Interviewer: The target is a cupin domain protein from Eubacteriales, and the sequence here may be only one domain of it. The binder is a nanobody, numbered straight along its chain.
Target sequence: MNLNNNDIIKVANIDNIDEGKEIIAMNKKFKTICFVFDVGKGLPNHTHNGYASVLVYDGSVSLEFVNGEKYELNKGDFMPFDARIEHNVIARSKSKVLVTISESLAE
Starting nanobody: QVQLVESGGGLVQAGGSLRLSCAASRRSDIEFDEAWFRQAPGKEREFVAKIMYRGGSTTYGDSVKGRFTISRDKGKNTVYLQMDSLKPEDTAVYYCAADLDGLDLVQAEFFDYWGQGTQVTVSS

Here is the predicted structure of the unmutated complex.
């Protein structure tokens, strides 16, 4: 049994995160990071070995996959995806986004 | 509050080998991904190599592929950079860096913690 106490289990208020990034959830199964991006900034092309999601808390972003699929996301949009496919997330306006990355639940 | 300490830098002749070490604070049990960057005089900081905590996957900068190897000893909380076939252009201050977000990103702005750096000098 793993008794690691590095987990983040506390209330996070996203309105109070004004710049940079903050890890708001961390445990053995998933992490959630709040990113604040100025227009034109974001996460360049990358992968994660698992599934992920993006929630646009404020602003607007594009999500583009290496296979050419592109999604325009606005405030309130939630997009789950297979992060093993190379992708990027680029702010179209000043944005606050929640990115969750996860381990496999079942196979 | 992760502290990273690099060691193993020094002077080496071209064609030689050197191994850098990055030790993380013993009080830190957190999972973090670790990378090496380098900065030569008058140049921007350059990504060298990254190792992911989960799965142990590695990524290398184009200028070092095939010559450098990054590895981790979780028992010692230490990451190594084995540098083989060294060239004068490998001369730089080498920095260890770490991030907690778990994303496979190699740009310096995504790393939260940085060591002080260790000098590597490769003479012809």
């Amino acid at each position: 049994m793993n008794l690691n106490n590095n987990d983040i289990i506390k209330v996070a208020n996203i309105d109070n995160i004004d710049e940079g990034k903050e890890i708001i959830a961390m445990n053995k199964k998933f992490k959630t990071i709040c990113f604040v991006f100025d227009v034109g900034k974001g996460l360049p092309n990358h992968t994660h070995n698992g599934y992920a999601s993006v929630l646009v808390y404020d602003g607007s972003v594009s999500l583009e996959f290496v296979n050419g699929e592109k999604y325009e996301l606005n405030k309130g949009d939630f997009m789950p995806f297979d992060a093993r496919i190379e992708h990027n997330v680029i702010a179209r306006s000043k944005s606050k986004v929640l990115v969750t990355i996860s381990e496999s639940l079942a196979e | 509050q992760v502290q990273l300490v690099e060691s193993g830098g020094g002077l080496v002749q071209a064609g030689g080998s050197l191994r850098l070490s990055c030790a993380a604070s013993r009080r830190s049990d957190i999972e973090f991904d670790e990378a090496w960057f380098r900065q030569a005089p008058g140049k921007e900081r350059e990504f060298v190599a990254k190792i992911m905590y989960r799965g142990g996957s590695t990524t290398y900068g184009d200028s070092v592929k095939g010559r450098f190897t990054i590895s981790r000893d979780k028992g010692k909380n230490t990451v190594y950079l084995q540098m083989d076939s060294l060239k004068p252009e490998d001369t730089a201050v080498y920095y260890c860096a770490a991030d907690l977000d778990g994303l496979d990103l190699v740009q310096a702005e995504f790393f939260d913690y940085w060591g002080q750096g260790t000098q590597v000098t490769v003479s012809s």
What does the site on the target look like?

Designer: Cupins are built around a small beta-barrel, and the nanobody sits on strands and loops of that fold. Three kinds of surface meet there. The target's Ile23, Ile33, Phe35, Leu43 and Ile101 form a greasy patch, with Pro44 and His46 in a loop beside it. Lys21, Lys28, Lys29 and Lys31 bring positive charge. Asn5 and Asn6 offer a polar loop. The binder reaches them with its three variable loops, CDR1, CDR2 and above all CDR3. All of this is computed: a structure prediction model's score for the interface, not a laboratory assay, decides how each variant ranks.

Interviewer: The opening round puts tyrosine in place of Phe110. How does it fare against the template, which for now is the starting design?

Designer: Phe110 is in CDR3. Its ring rests against the target's Leu43 and Pro44, and its backbone hydrogen-bonds to Lys21. The tyrosine variant is predicted to bind worse, so the template stays. The model gives no reliable placement for the new side chain. Perhaps the added hydroxyl is unwelcome against such a greasy surface.

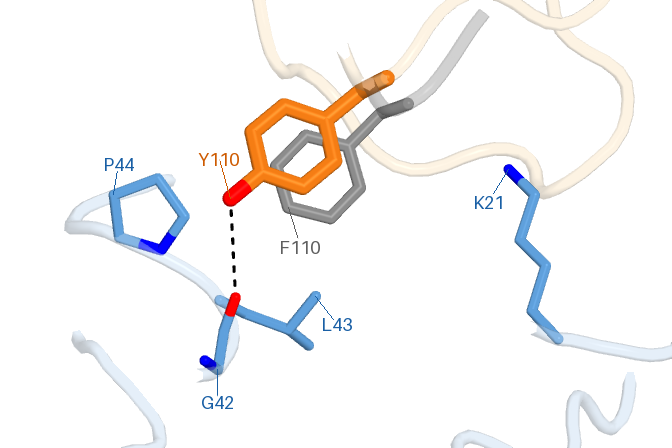
Tyrosine in place of Phe110, with the target's Lys21, Gly42, Leu43 and Pro44; old side chain gray, new one orange, target residues blue. Here and below, any dashes link polar atoms that lie close in one sampled model; only those that persist from model to model count as bonds in the text.

Interviewer: Next come two substitutions together, asparagine in place of Arg54 and glutamine in place of Gly102. Do they affect how the binder holds the target?

Designer: Arg54, in CDR2, has a side chain that hydrogen-bonds to the backbone of Lys28 and forms a salt bridge with the target's Glu103. Gly102, in CDR3, only grazes Lys31, His48 and Ile101. They do seem to matter: binding is predicted to weaken, and the template is unchanged. The new contacts can't be read with confidence. Asparagine is short and uncharged, so it cannot replace the salt bridge, but the round doesn't show which substitution does the harm.

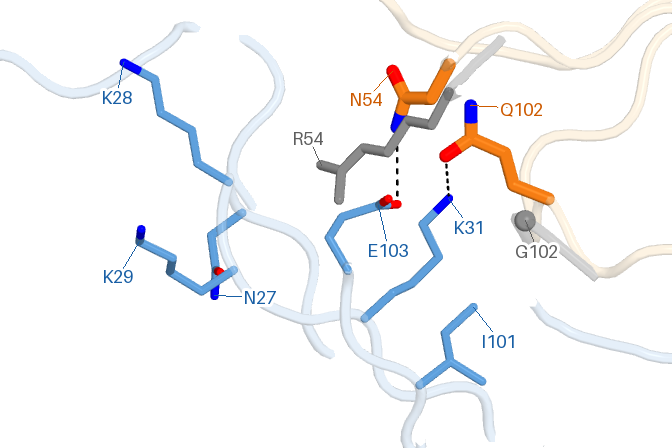
Asparagine in place of Arg54 and glutamine in place of Gly102, near the target's Lys28, Lys31, Ile101 and Glu103.

Interviewer: Now tyrosine in place of Gly102, by itself. Is binding lost?

Designer: The glycine makes only those light contacts with Lys31, His48 and Ile101. Yes, predicted binding declines, and the variant is set aside. The tyrosine's position is uncertain in the model. A likely reason is size: a large ring has to fit where there was no side chain at all.

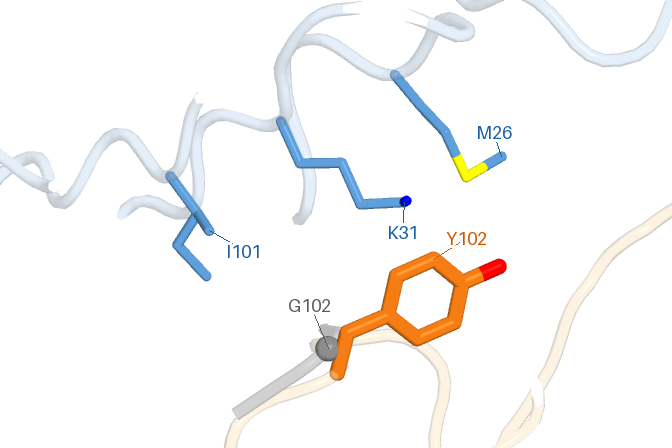
Tyrosine in place of Gly102, with the target's Met26, Lys31 and Ile101.

Interviewer: The following round pairs phenylalanine in place of Leu103 with asparagine in place of Leu105. Does that weaken binding?

Designer: Both leucines are in CDR3. Leu103 nestles among the target's Phe35, Leu43, His46 and Ile101, while Leu105 lies against Pro44 and His46. Yes, and by a wide margin: the pair is predicted to be far worse, so neither is kept. No dependable contacts emerge for either newcomer. Asparagine brings polarity to a greasy contact and phenylalanine brings bulk; the two effects can't be separated here.

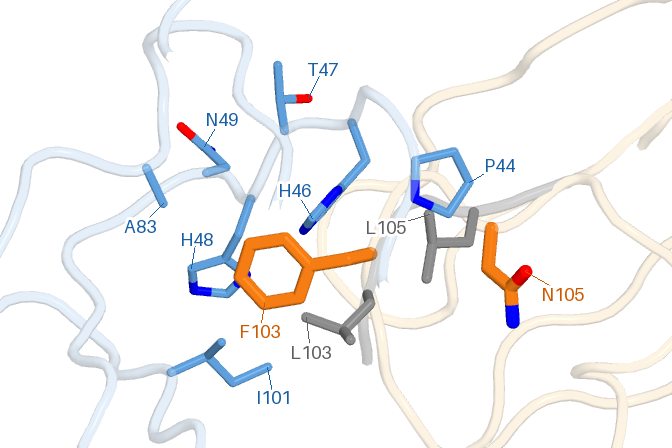
Phenylalanine in place of Leu103 and asparagine in place of Leu105, laid onto the earlier design's pose, near the target's Pro44, His46, Thr47 and Ile101.

Interviewer: Then tyrosine in place of Asp104, together with valine in place of Leu105. Does this leave binding intact?

Designer: Asp104 hydrogen-bonds backbone to backbone with the target's Thr47, and Leu105 covers Pro44 and His46. No, binding is predicted to be badly impaired, far below the template, which stays. The model is unsure where either side chain goes. Tyrosine is much bulkier than aspartate and valine is smaller than leucine, so either change in size could be to blame.

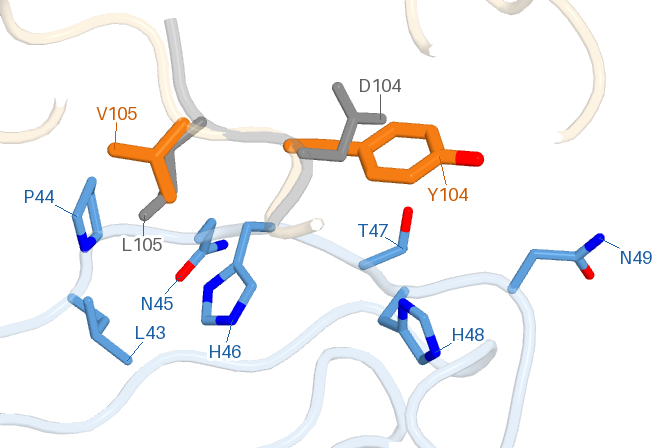
Tyrosine in place of Asp104 and valine in place of Leu105, near the target's Pro44, His46 and Thr47.

Interviewer: Back to Phe110, this time with isoleucine in its place. How does it compare with the template?

Designer: The phenylalanine still covers Leu43 and Pro44, with its backbone bonded to Lys21. Isoleucine is predicted to fare worse, and it isn't adopted. Its contacts are left unresolved. Isoleucine is greasy but has no ring, which suggests that hydrophobicity alone is not enough here.

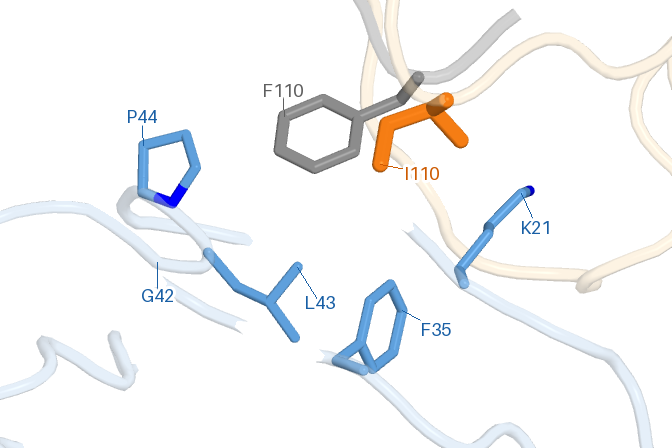
Isoleucine in place of Phe110, with the target's Lys21, Phe35, Leu43 and Pro44.

Interviewer: The next variant has glycine in place of Asp104 and leucine in place of Phe110. Does it change how the binder binds?

Designer: These positions supply the backbone bond to Thr47 and the aromatic contact with Leu43 and Pro44. It appears to: predicted binding weakens, and the template holds. Neither replacement is placed with any certainty. Leucine, like isoleucine, lacks the ring, though glycine's flexibility may also contribute.

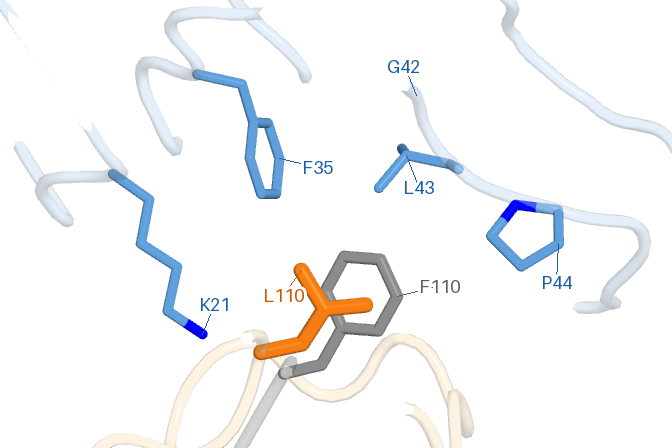
Leucine in place of Phe110, from the variant that also has glycine in place of Asp104, with the target's Lys21, Phe35, Leu43 and Pro44.

Interviewer: Now alanine in place of Asp99. Is binding lost?

Designer: Asp99, near the start of CDR3, makes only slight contact with the target's Lys21. No, it is gained: the variant is predicted to bind better and becomes the new template. Alanine has no lasting contact with the target, so the contacts don't explain the gain. They show only that this aspartate isn't needed; Asp101 and Asp112 both form salt bridges with Lys21 in the starting design.

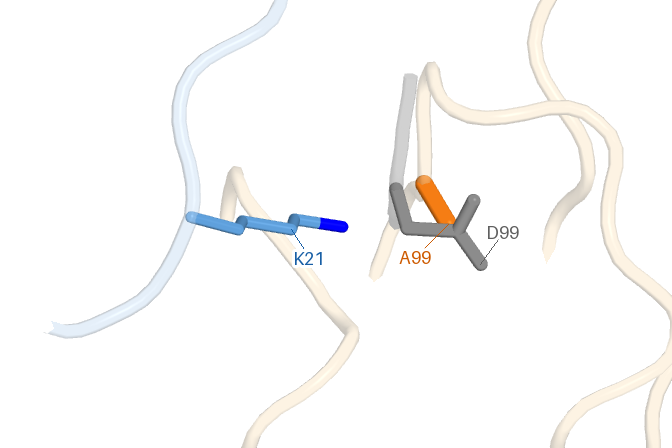
Alanine in place of Asp99, with the target's Lys21.

Interviewer: On that template, leucine goes in place of Ile30. Does it weaken binding?

Designer: Ile30, in CDR1, rests on the target's Asn6. No, the model expects stronger binding, and leucine is carried forward. It rests on Asn6 just as isoleucine did. Elsewhere, Arg54 now bonds through its side chain to the backbone of Asn27 and lies along Lys28, while Leu100 loses Ile23 and Leu103 loses His46. With gains and losses mixed, the cause stays unclear.

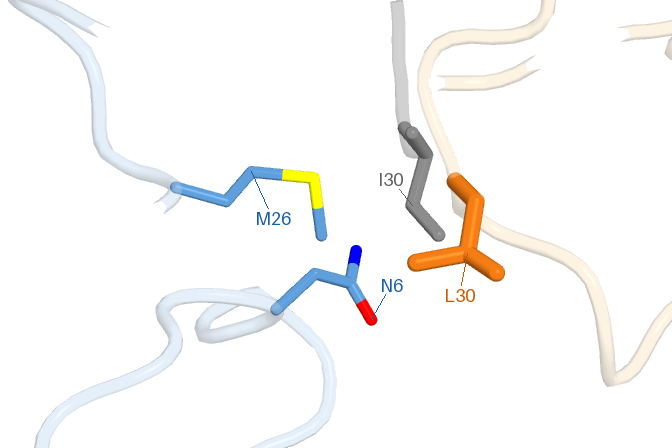
Leucine in place of Ile30, with the target's Asn6 and Met26.

Interviewer: The next round has asparagine in place of Asp104. Does it leave binding intact?

Designer: In this template Asp104 touches His46 and Thr47 only lightly. Yes, predicted binding is about the same, so the template keeps its aspartate. Asparagine makes the same light contacts. It is close in size to aspartate but uncharged, so the charge seems to matter little here.

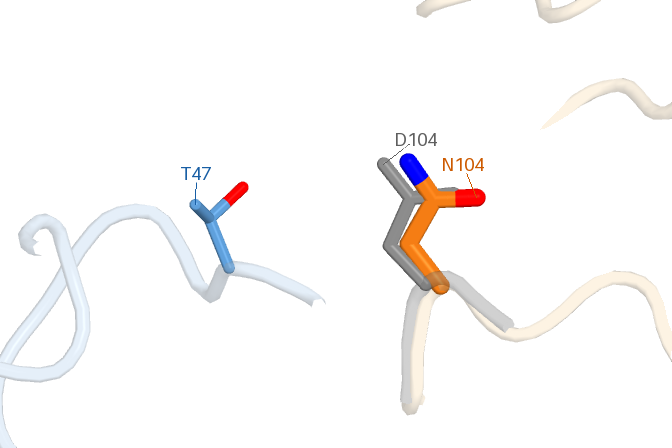
Asparagine in place of Asp104, with the target's Thr47.

Interviewer: Two substitutions follow: histidine in place of Arg27 and arginine in place of Leu100. How does the pair fare?

Designer: Arg27, in CDR1, has no steady contact with the target. Leu100, in CDR3, bonds to Lys31 through its backbone. The pair is predicted to fare better, and both become part of the template. Arg100 keeps that backbone bond, and its side chain adds hydrogen bonds to Asn6, including one to its backbone, and lies against Met26. Glu31 also gains hydrogen bonds to Asn6, though Asp29 loses one. His27 touches nothing, so the arginine looks the likelier source of the gain, but the pair was not split.

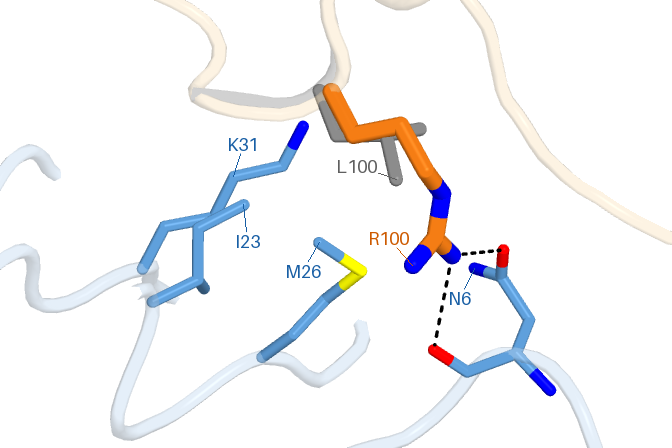
Arginine in place of Leu100, from the variant that also has histidine in place of Arg27, with the target's Asn6, Ile23, Met26 and Lys31.

Interviewer: Then tyrosine in place of Arg54. Does that affect binding?

Designer: Arg54's side chain now hydrogen-bonds to the backbone of Asn27 and lies against Lys31, despite their like charges. It does seem to: predicted binding weakens, and the arginine stays. Tyr54 finds no steady partner on the target, and Leu103 loses its contact with Leu43. The simplest reading is that tyrosine doesn't replace the arginine's hydrogen bond.

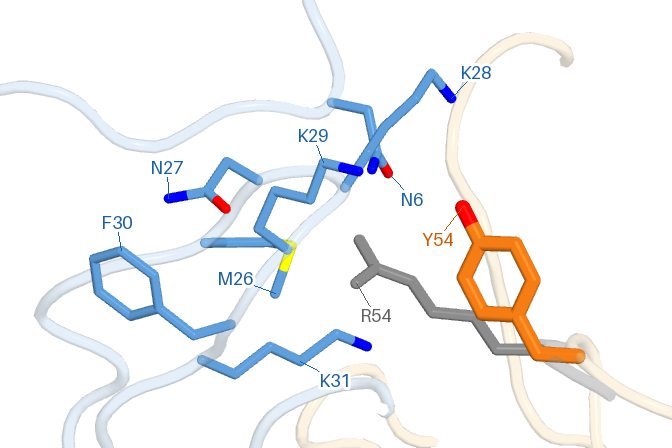
Tyrosine in place of Arg54, with the target's Asn27, Lys28 and Lys31.

Interviewer: Asparagine in place of Asp104 comes up again, now on the newer template. Is binding lost?

Designer: The aspartate still only brushes His46 and Thr47. No, predicted binding is preserved, about equal to the template, which is left as it is. Asparagine again makes the same light contacts, which fits the idea that charge counts for little at this position.

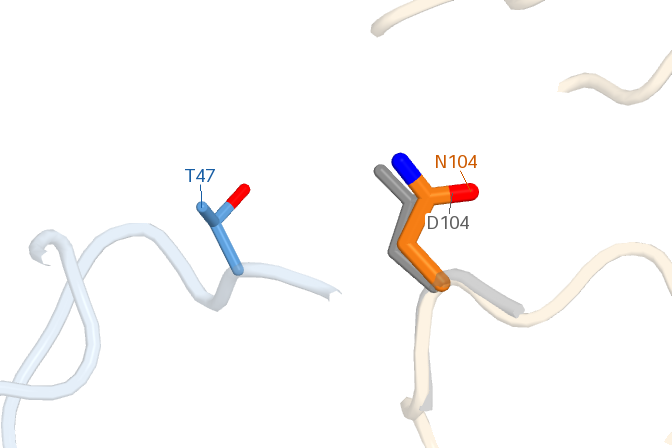
Asparagine in place of Asp104 on the newer template, with the target's Thr47.

Interviewer: Next, isoleucine in place of both Leu30 and Arg54. Does the double substitution weaken binding?

Designer: Leu30 rests on Asn5 and Asn6, and Arg54 reaches the backbone of Asn27. Yes, heavily: the variant is predicted to be far worse and goes no further. Ile30 keeps only Asn6, Ile54 just grazes Glu103, and Glu31 loses its contacts with Asn6. Isoleucine's side chain cannot form the hydrogen bond Arg54 made, but the share due to each substitution is unknown.

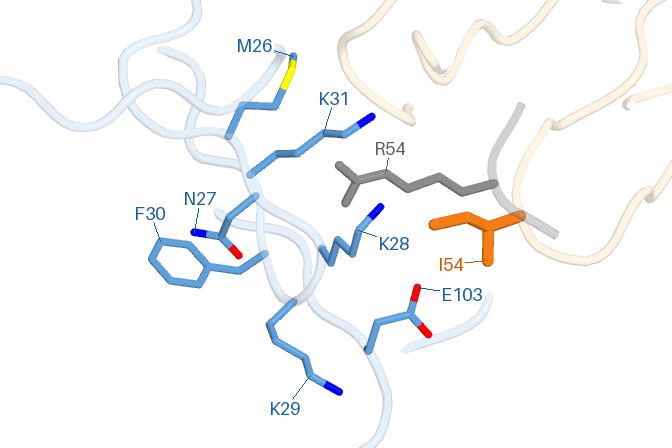
Isoleucine in place of Arg54, from the variant that also has isoleucine in place of Leu30, with the target's Asn27, Lys31 and Glu103.

Interviewer: The next pair is valine in place of Asp101 and tryptophan in place of Phe110. Does binding stay intact?

Designer: Asp101 forms a salt bridge with Lys21 and also lies against Ile23 and Ile33. Phe110 covers Leu43 and Pro44. No, the model predicts far worse binding, and the template is retained. It offers no trustworthy view of the new contacts. Valine has no charge to offer Lys21, and tryptophan is larger than phenylalanine; either could be responsible.

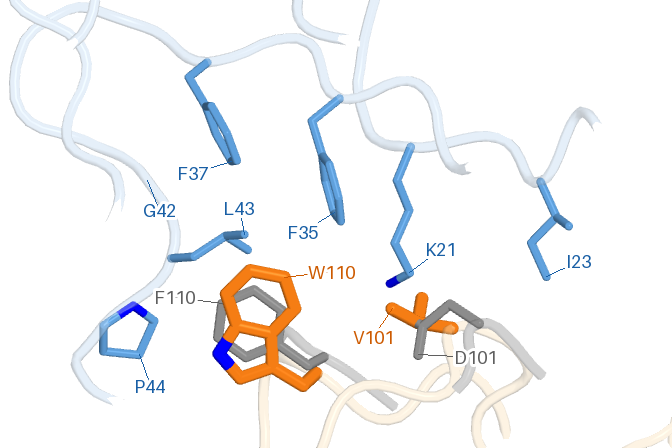
Valine in place of Asp101 and tryptophan in place of Phe110, with the target's Lys21, Ile23, Leu43 and Pro44.

Interviewer: Now arginine in place of Leu103, with valine in place of Phe110. How does that compare?

Designer: Leu103 sits among Phe35, Leu43 and Ile101, next to Phe110's own contacts with Leu43 and Pro44. The variant is predicted to fare far worse and is dropped. Where the new side chains settle is unclear. Arginine would bring a charge to a greasy patch, and valine is small and has no ring, so both are plausible culprits.

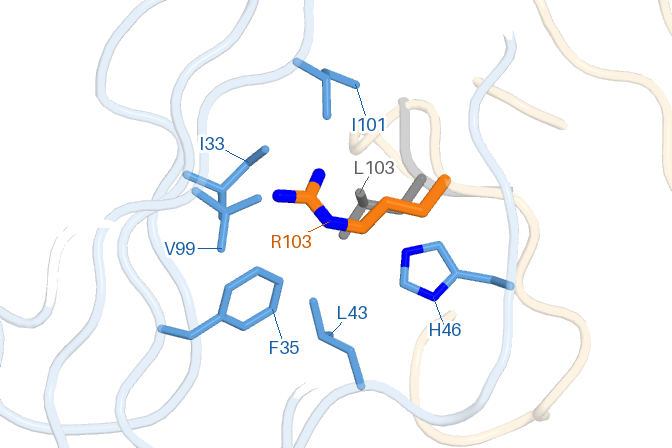
Arginine in place of Leu103, from the variant that also has valine in place of Phe110, laid onto the earlier design's pose, with the target's Phe35, Leu43 and Ile101.

Interviewer: Then tyrosine in place of Phe32 and isoleucine in place of Leu103. Do they affect binding?

Designer: Phe32, in CDR1, has no steady contact with the target; Leu103 touches Phe35, Leu43 and Ile101. They seem to: binding is predicted to improve, and both enter the template. Ile103 now meets Ile33 and Ile101, so the contact stays greasy. Arg54 gains a backbone bond to Ser104, and Leu105 picks up Leu43 as Phe110 lets go of it. Tyr32 still touches nothing, but the two were not tested apart.

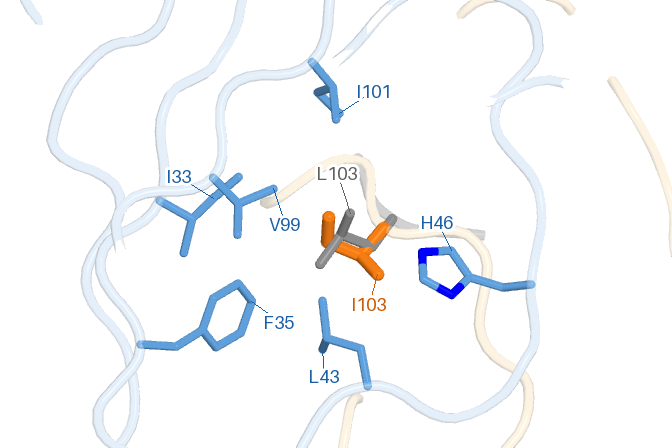
Isoleucine in place of Leu103, from the variant that also has tyrosine in place of Phe32, with the target's Ile33, Phe35, Leu43 and Ile101.

Interviewer: And tryptophan in place of Arg100 with leucine in place of Asp101. Is binding lost?

Designer: Arg100 holds Asn6, Met26 and Lys31; Asp101 holds Lys21 and lies against Ile23 and Ile33. Yes, predicted binding falls far below the template, which stands. The whole pose shifts. Trp100 meets Met26, Lys28 and the backbone of Asn27, and Leu101 moves to a stretch from Phe30 to Glu103. Glu31 loses Asn6 and Lys31. New contacts do form, but leucine cannot restore the salt bridge to Lys21, which may be part of the cost.

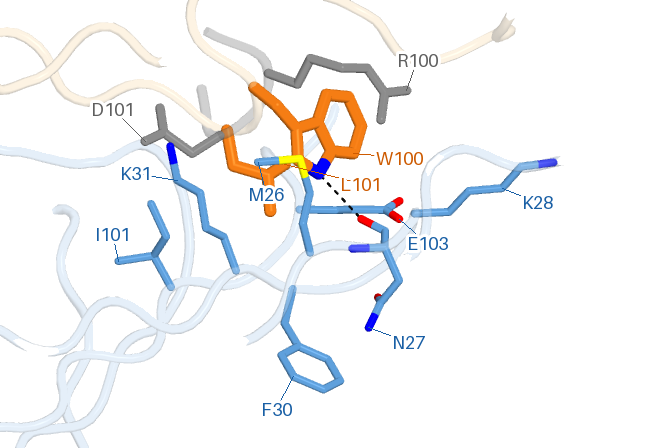
Tryptophan in place of Arg100 and leucine in place of Asp101, with the old binder laid onto the new pose, near the target's Met26, Lys28, Lys31 and Ile101.

Interviewer: Which design is the best overall?

Designer: The template from the round that brought in Tyr32 and Ile103. It also carries His27, Leu30, Ala99 and Arg100, and it is predicted to be far better than the starting design.
Best design: QVQLVESGGGLVQAGGSLRLSCAASRHSDLEYDEAWFRQAPGKEREFVAKIMYRGGSTTYGDSVKGRFTISRDKGKNTVYLQMDSLKPEDTAVYYCAAARDGIDLVQAEFFDYWGQGTQVTVSS

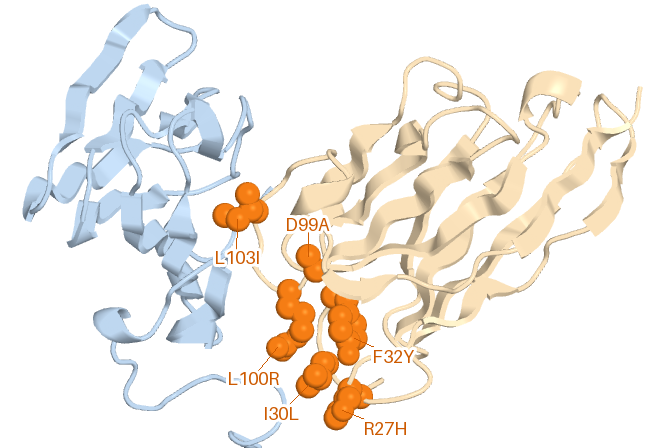
The whole complex, target pale blue and binder pale orange, with the side chains that differ from the start as orange spheres.

Interviewer: What, then, does this target want from a binder?

Designer: The predictions favor a greasy core in CDR3 with charged and polar contacts around it. Position 110 wants phenylalanine: tyrosine and isoleucine each do worse alone, and leucine, tryptophan and valine do worse in pairs. Position 103 suits a branched aliphatic side chain, leucine or isoleucine, while phenylalanine and arginine appear only in failing pairs. Leucine looks best at 105, though asparagine and valine were also tried only in pairs.

Around that core, Asp101 answers Lys21, and both pairs that remove it do far worse. Asp112 makes a salt bridge with Lys21 too, but was never varied. Arginine is favored at 54, where tyrosine alone is worse, and probably at 100, where it reaches Asn6. In CDR1, Leu30 and Glu31 also meet Asn6.

What to avoid is bulk at Gly102, where tyrosine alone is worse, and polar or charged groups facing the greasy patch. Position 104 accepts aspartate or asparagine equally, and an aspartate at 99 appears unnecessary. Whether any of these designs really binds remains unknown.